The target is bacterial aspartate 1-decarboxylase.

Target sequence: MYRCMCRCKIKGGRVTDKNIYYEGSITLDKKILEASGILPGEMVYVLNINNGARVSTYTIEGKENSGTICLNGPSARYFEKGDEVIILAVSFVSEEELGKGWKLKITELDENNRVKKG

Starting nanobody, numbered sequentially rather than by an antibody scheme: QVQLVESGGGLVQAGGSLRLSCAASGRLSSNADSGWFRQAPGKEREFVAAIYWFNGETYYADSVKGRFTISRDNAKNTVYLQMNSLKPEDTAVYYCAAWEVDLDDSGEVDITEYWGQGTQVTVSS

Every structure and every effect on binding described here is computed, not measured.

Q: Is combining Y52F, F54Y and L103F in the binder bad news for binding?

A: Yes, predicted binding suffers, so the starting design remains the parent sequence. In CDR2, Phe52 keeps the contact with target Met43 and adds Ser56, while Tyr54 hydrogen-bonds to the target's Ser75 backbone but leaves Tyr78. In CDR3, Phe103 reaches beyond target Leu47 to Asn48, Ile49 and Ile86. The broader contact brings no benefit, and no single substitution can be blamed.

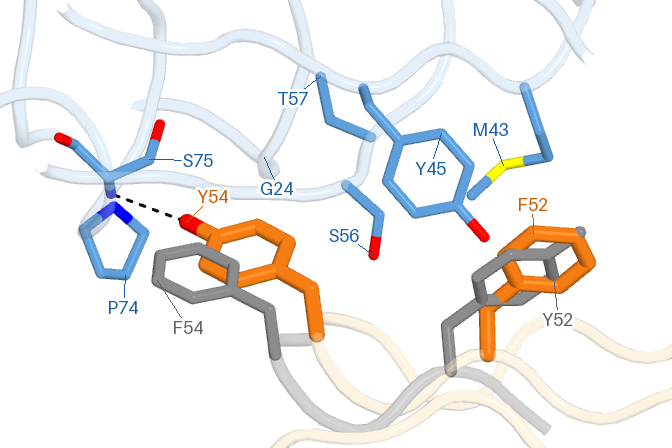
F54Y and Y52F near target Met43, Ser56 and Ser75, with old side chains gray, new ones orange and target residues blue. Each close-up shows one of several predicted models, with close polar atoms joined by dashes; the text follows the consensus of the predictions, so the two can differ.

Q: Would passing over F54Y with I111L mean missing a better binder?

A: No, predicted binding declines, and the parent sequence stays. Tyr54 again gains the backbone hydrogen bond to target Ser75 and loses Tyr78. In CDR3, Leu111 keeps target Cys4 but trades Cys6 for Met5. Either lost contact could matter.

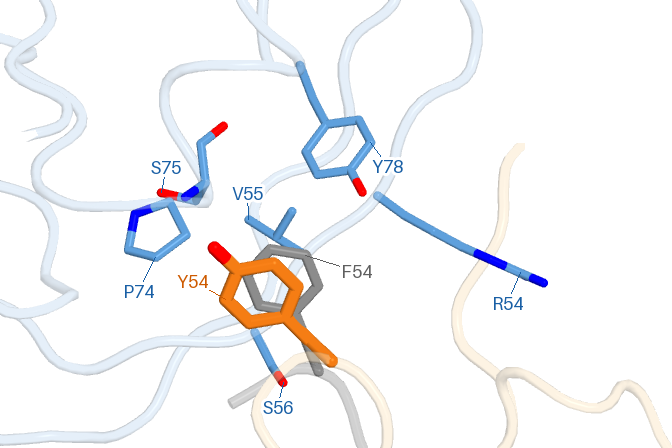
F54Y near target Val55, Ser75 and Tyr78.

Q: Would F54L be a gain or a loss for binding?

A: A predicted loss, so it is not kept. Leucine touches target Val55, Ser75 and Tyr78 just as phenylalanine does, so the contacts alone do not explain the result. A flat aromatic ring may fill this site better than a smaller, branched chain.

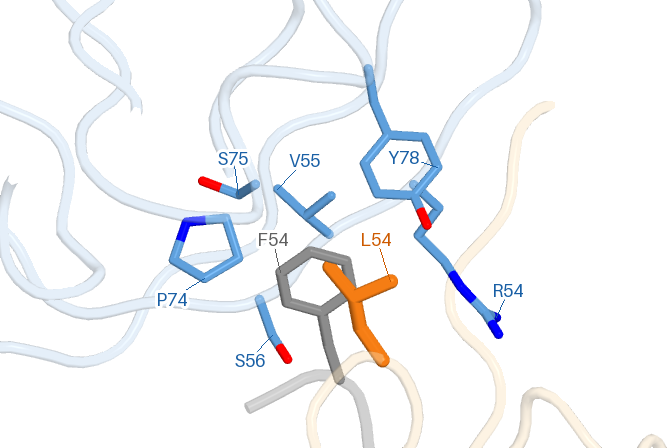
F54L near target Val55, Ser75 and Tyr78.

Q: Would F54V, N55Q and V101L together compromise the binder's hold?

A: Yes, the predicted hold weakens sharply, and the variant is discarded. In the parent sequence, Phe54 lies against target Val55, Ser75 and Tyr78, Asn55 only grazes the target, and CDR3's Val101 rests on target Tyr45. The variant cannot be placed reliably, so its contacts are unknown. Shrinking residue 54 or enlarging residue 101 could each spoil the fit.

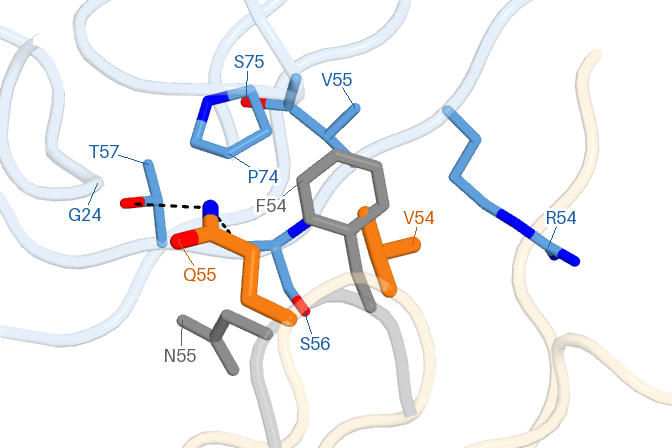
F54V and N55Q near target Val55, Ser56, Thr57 and Ser75.

Q: What would N31D with D33W do to complex formation?

A: Complex formation is predicted to be strongly disfavoured, so neither CDR1 substitution is kept. Binder Asn31 only brushes target Arg54, whereas Asp33 sits against target Tyr45 and hydrogen-bonds to it. No dependable binding arrangement emerges for the variant. A bulky indole replacing that small hydrogen-bond acceptor is a plausible cause, though it is not tested alone.

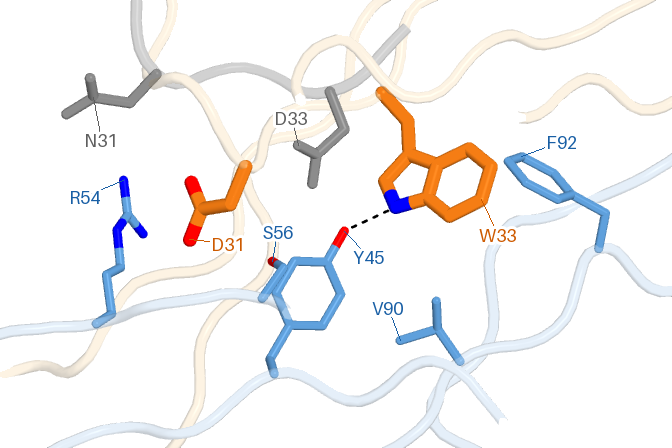
D33W and N31D near target Tyr45 and Arg54.

Q: Does W99N leave the target bound more firmly than the parent sequence does?

A: No, far less firmly in the prediction, and Trp99 stays. This CDR3 tryptophan contacts target Cys4 and Phe92 and hydrogen-bonds to Tyr45, and with asparagine the binder's position becomes uncertain. Asparagine can form hydrogen bonds too, but probably lacks the reach and nonpolar surface needed here.

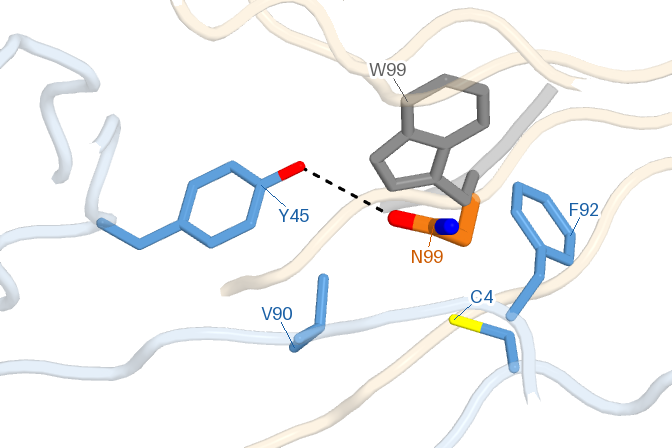
W99N near target Cys4, Tyr45 and Phe92.

Q: Is F54M with V101Y bad news for binding?

A: Yes, predicted binding suffers badly, and the parent sequence stands. Methionine removes the ring beside target Val55 and Tyr78, while tyrosine puts a large ring where valine meets target Tyr45. No trustworthy placement results. Both variants that enlarge binder Val101 fare very poorly, suggesting limited room, but both also alter Phe54.

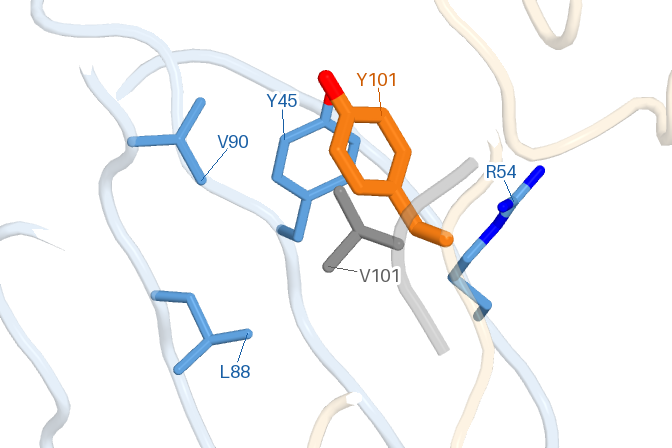
V101Y, with the variant laid onto the earlier design's pose, near target Tyr45, Leu88 and Val90.

Q: Would leaving out F54S mean missing a better binder?

A: No, binding is expected to decline, so it is left out. Serine keeps target Val55 and hydrogen-bonds to the backbone and side chain of Ser56, but loses Ser75 and Tyr78. Those polar bonds apparently cannot replace the surface that phenylalanine covers.

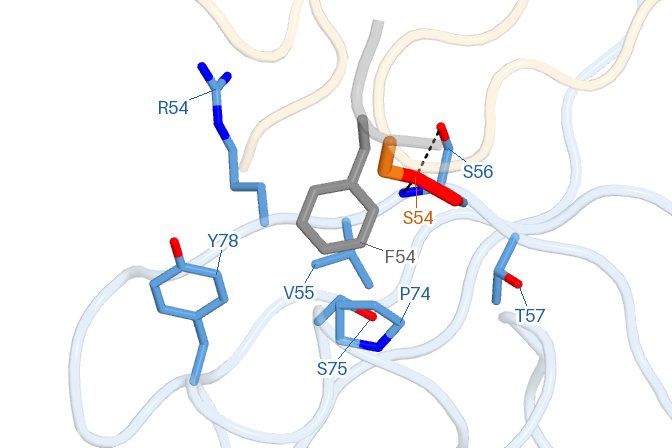
F54S near target Val55, Ser56, Ser75 and Tyr78.

Q: Would E57F be a gain or a loss?

A: A predicted gain, and this variant becomes the parent sequence. In CDR2, Glu57 hardly reaches target Tyr58, whereas phenylalanine settles against Gly24, Met43 and Tyr58. A ring probably suits this largely nonpolar patch better than a carboxylate, which prefers water. Nearby, binder Asn55 gains a hydrogen bond to the target's Ser56 backbone.

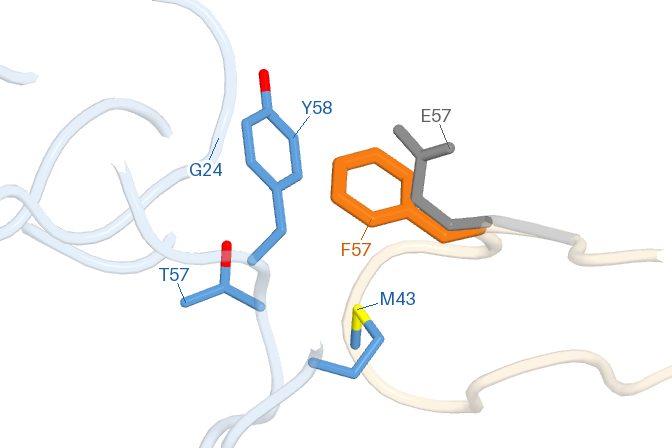
E57F near target Gly24, Met43 and Tyr58.

Q: Would E100Y with E113L compromise the hold on the target?

A: Unlikely; the hold is predicted to tighten, and both CDR3 substitutions enter the parent sequence. Tyr100 lies against target Arg54, which glutamate scarcely touches. Leu113 gives up a salt bridge to target Arg3 and a hydrogen bond to the Cys4 backbone, but still touches both and adds Phe92. Binder Glu44 gains a hydrogen bond to target Tyr2, while binder Trp99 loses Cys4 and Trp115 loses Phe92. The added packing may outweigh these losses, though the credit belongs to the pair.

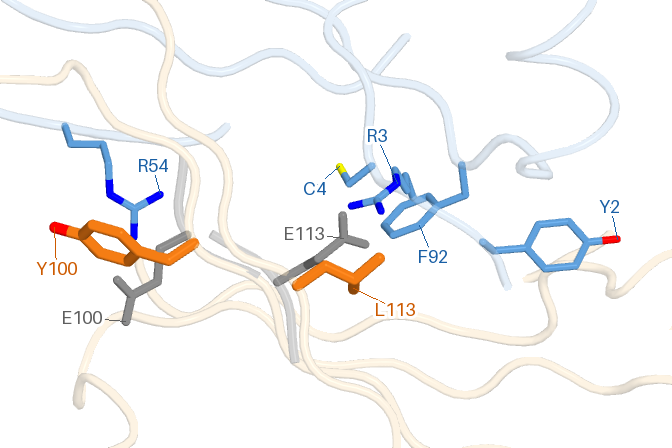
E113L and E100Y near target Arg3, Cys4, Arg54 and Phe92.

Q: How would F54Y with L113D affect complex formation?

A: It is predicted to be about unchanged, so the parent sequence stays. This time Tyr54 bonds to the target's Ser75 backbone without losing Tyr78. Asp113 leaves target Phe92 but restores the Cys4 backbone hydrogen bond, while binder Trp99 regains Cys4 and Trp115 regains Phe92. These exchanges may roughly cancel.

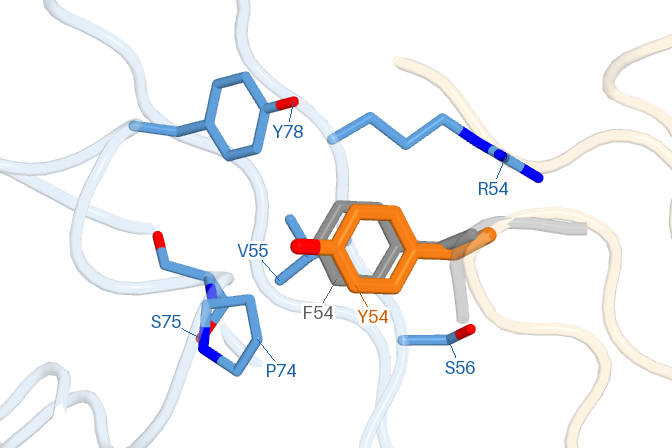
F54Y near target Val55, Ser75 and Tyr78.

Q: Do D33E, F54M and L113V together bind the target more firmly?

A: No, less firmly in the prediction, and none is kept. Glu33 still touches target Tyr45, but its hydrogen bond moves to Ser56. Met54 loses target Tyr78, and the shorter Val113 retains only Phe92, leaving Arg3 and Cys4. Each substitution gives something up, so the cause cannot be singled out.

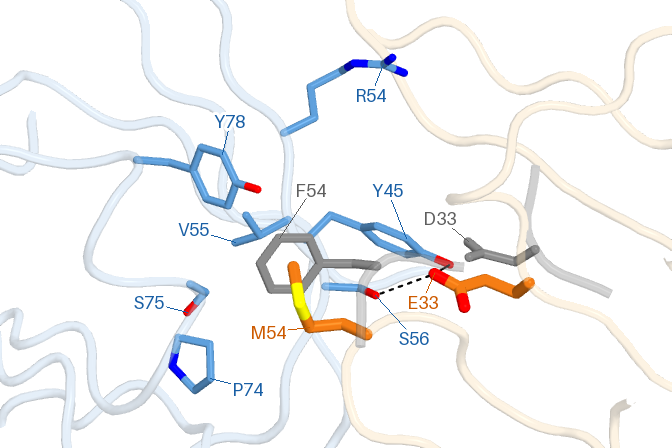
F54M and D33E near target Tyr45, Ser56 and Tyr78.

Q: Are D105R, G107H and V109P together bad news for binding?

A: No, predicted binding rises, and all three CDR3 substitutions join the parent sequence. Residue 105 makes no consistent contact before or after. Where glycine also makes none, His107 meets target Ile49 and Ile86 and hydrogen-bonds through its backbone to Lys9. Pro109 keeps target Cys6 and Leu88 but loses Lys9, and binder Asp102 now touches target Arg54. Histidine may cover spare hydrophobic surface while proline stiffens the loop, but their effects are not separated.

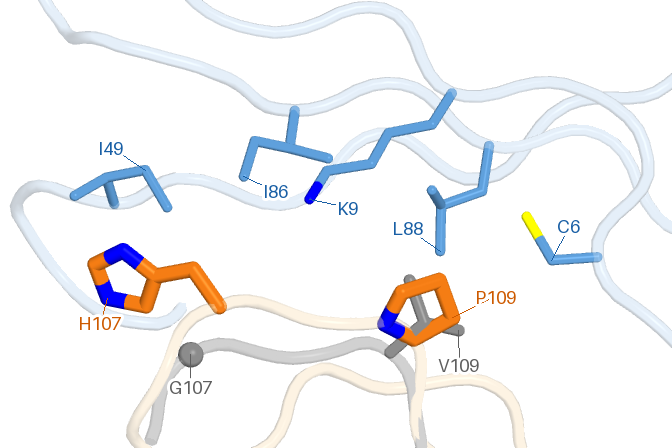
V109P and G107H near target Cys6, Lys9, Ile49, Ile86 and Leu88.

Q: Would skipping D102Y mean missing a better binder?

A: No, predicted binding falls, and Asp102 stays. Aspartate sits against target Arg54, whereas tyrosine only skims Arg54 and Leu47. Binder Val101 also loses target Val90, and His107 loses its bond to target Lys9. The ring may unsettle the loop, besides removing a negative charge beside the arginine.

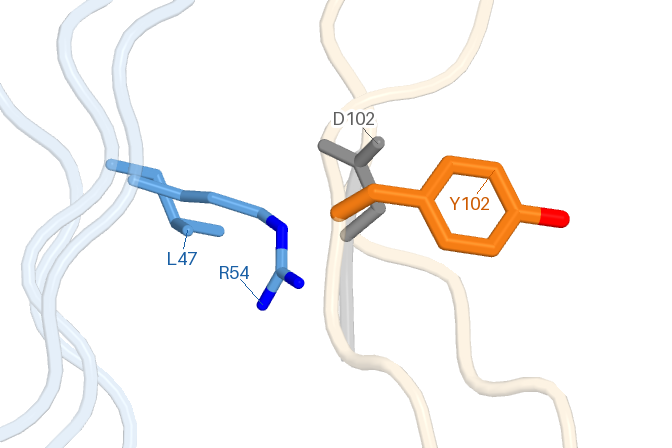
D102Y near target Leu47 and Arg54.

Q: Would Y100E be a gain or a loss?

A: Neither, as predicted binding is about the same, and the parent sequence keeps Tyr100. The restored glutamate makes only marginal contact with target Arg54, and binder Trp53 also leaves that arginine. The tyrosine thus looks dispensable here, hinting that E113L mattered more in the earlier pair, although the loop has since changed.

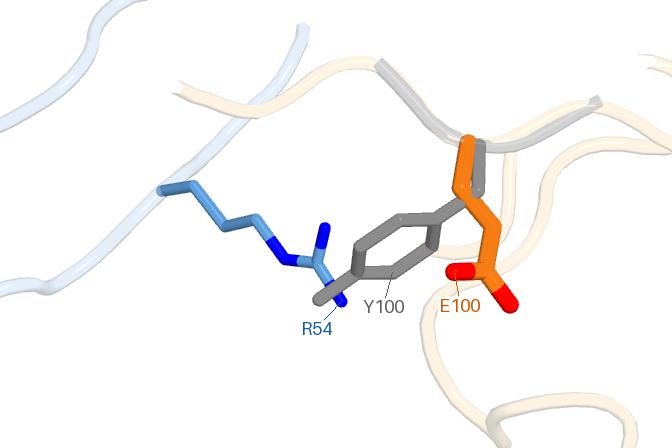
Y100E near target Arg54.

Q: Would W53H with Y100E compromise the binder's hold?

A: Unlikely; the predicted hold stays about the same, and the parent sequence is unchanged. In CDR2, His53 loses tryptophan's contact with target Arg54, but binder Glu100 and Asp102 now form salt bridges to it. Charge pairing seems able to stand in for aromatic contact at this arginine without improving on it.

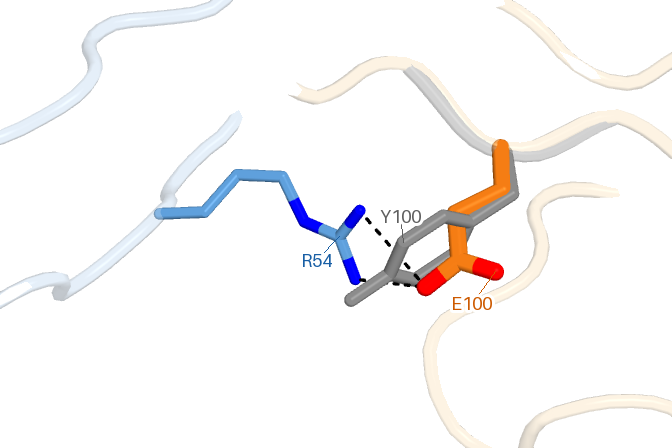
Y100E near target Arg54.

Q: What would L113Q do to complex formation?

A: It is predicted to have little effect, so Leu113 stays. Glutamine keeps target Arg3 and Cys4 and exchanges the Phe92 contact for a hydrogen bond to the Cys4 backbone. Binder Trp99 regains target Cys4 and Trp115 regains Phe92, much as with aspartate. Neighbours apparently compensate, so this position need not be hydrophobic.

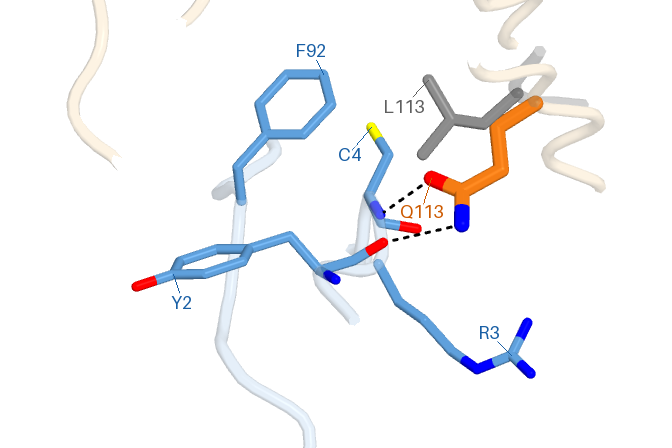
L113Q near target Arg3, Cys4 and Phe92.

Q: Do N31D, L103W and H107L together leave the target more firmly bound?

A: No, the modelled binding is weaker, and the variant is set aside. Asp31 swaps a backbone hydrogen bond to target Arg54 for a salt bridge. Trp103 keeps target Leu47 and spreads to Asn48, Ile49 and Gly52, but leaves Ile86. Leu107 loses histidine's contacts with target Lys9, Ile49 and Ile86. The large indole may displace this part of the loop, or histidine itself may be needed.

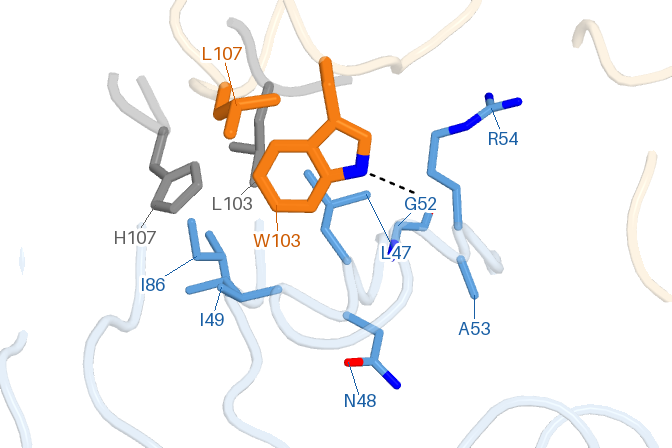
L103W and H107L near target Leu47, Ile49, Gly52 and Ile86.

The best design carries E57F, E100Y, E113L, D105R, G107H and V109P. It is predicted to bind far better than the starting nanobody, with a confidently modelled interface.

Final sequence: QVQLVESGGGLVQAGGSLRLSCAASGRLSSNADSGWFRQAPGKEREFVAAIYWFNGFTYYADSVKGRFTISRDNAKNTVYLQMNSLKPEDTAVYYCAAWYVDLDRSHEPDITLYWGQGTQVTVSS

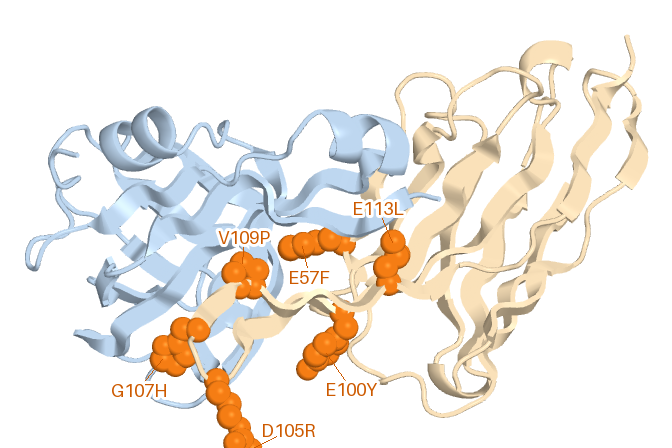
The whole final complex, with the target pale blue, the binder pale orange and side chains that differ from the start as orange spheres.

Against this target, the predictions favour aromatic side chains at well-matched sites: binder Trp99 at target Tyr45 and Phe92, Phe54 at target Val55, Ser75 and Tyr78, and Phe57 at target Gly24, Met43 and Tyr58. Single substitutions support each of these. Around target Tyr45, the best designs retain the binder's short, hydrogen-bonding Asp33 and compact Val101.

The predictions also favour a CDR3 that follows the target's nonpolar strands, with Leu103 and His107 near target Ile86, Pro109 at Leu88 and Ile111 at Cys4 and Cys6, although these binder positions are varied only in combinations. Binder Asp102 is worth keeping beside target Arg54, while position 100 accepts tyrosine or glutamate and position 113 accepts leucine or glutamine.

The substitutions to avoid, by these predictions, are those that shrink binder Trp99, remove the ring at 54 or put tyrosine at 102. Extra bulk at 33, 101 or 103 is suspect on less direct evidence, and a new hydrogen bond or salt bridge is no assurance of a gain when existing packing is lost.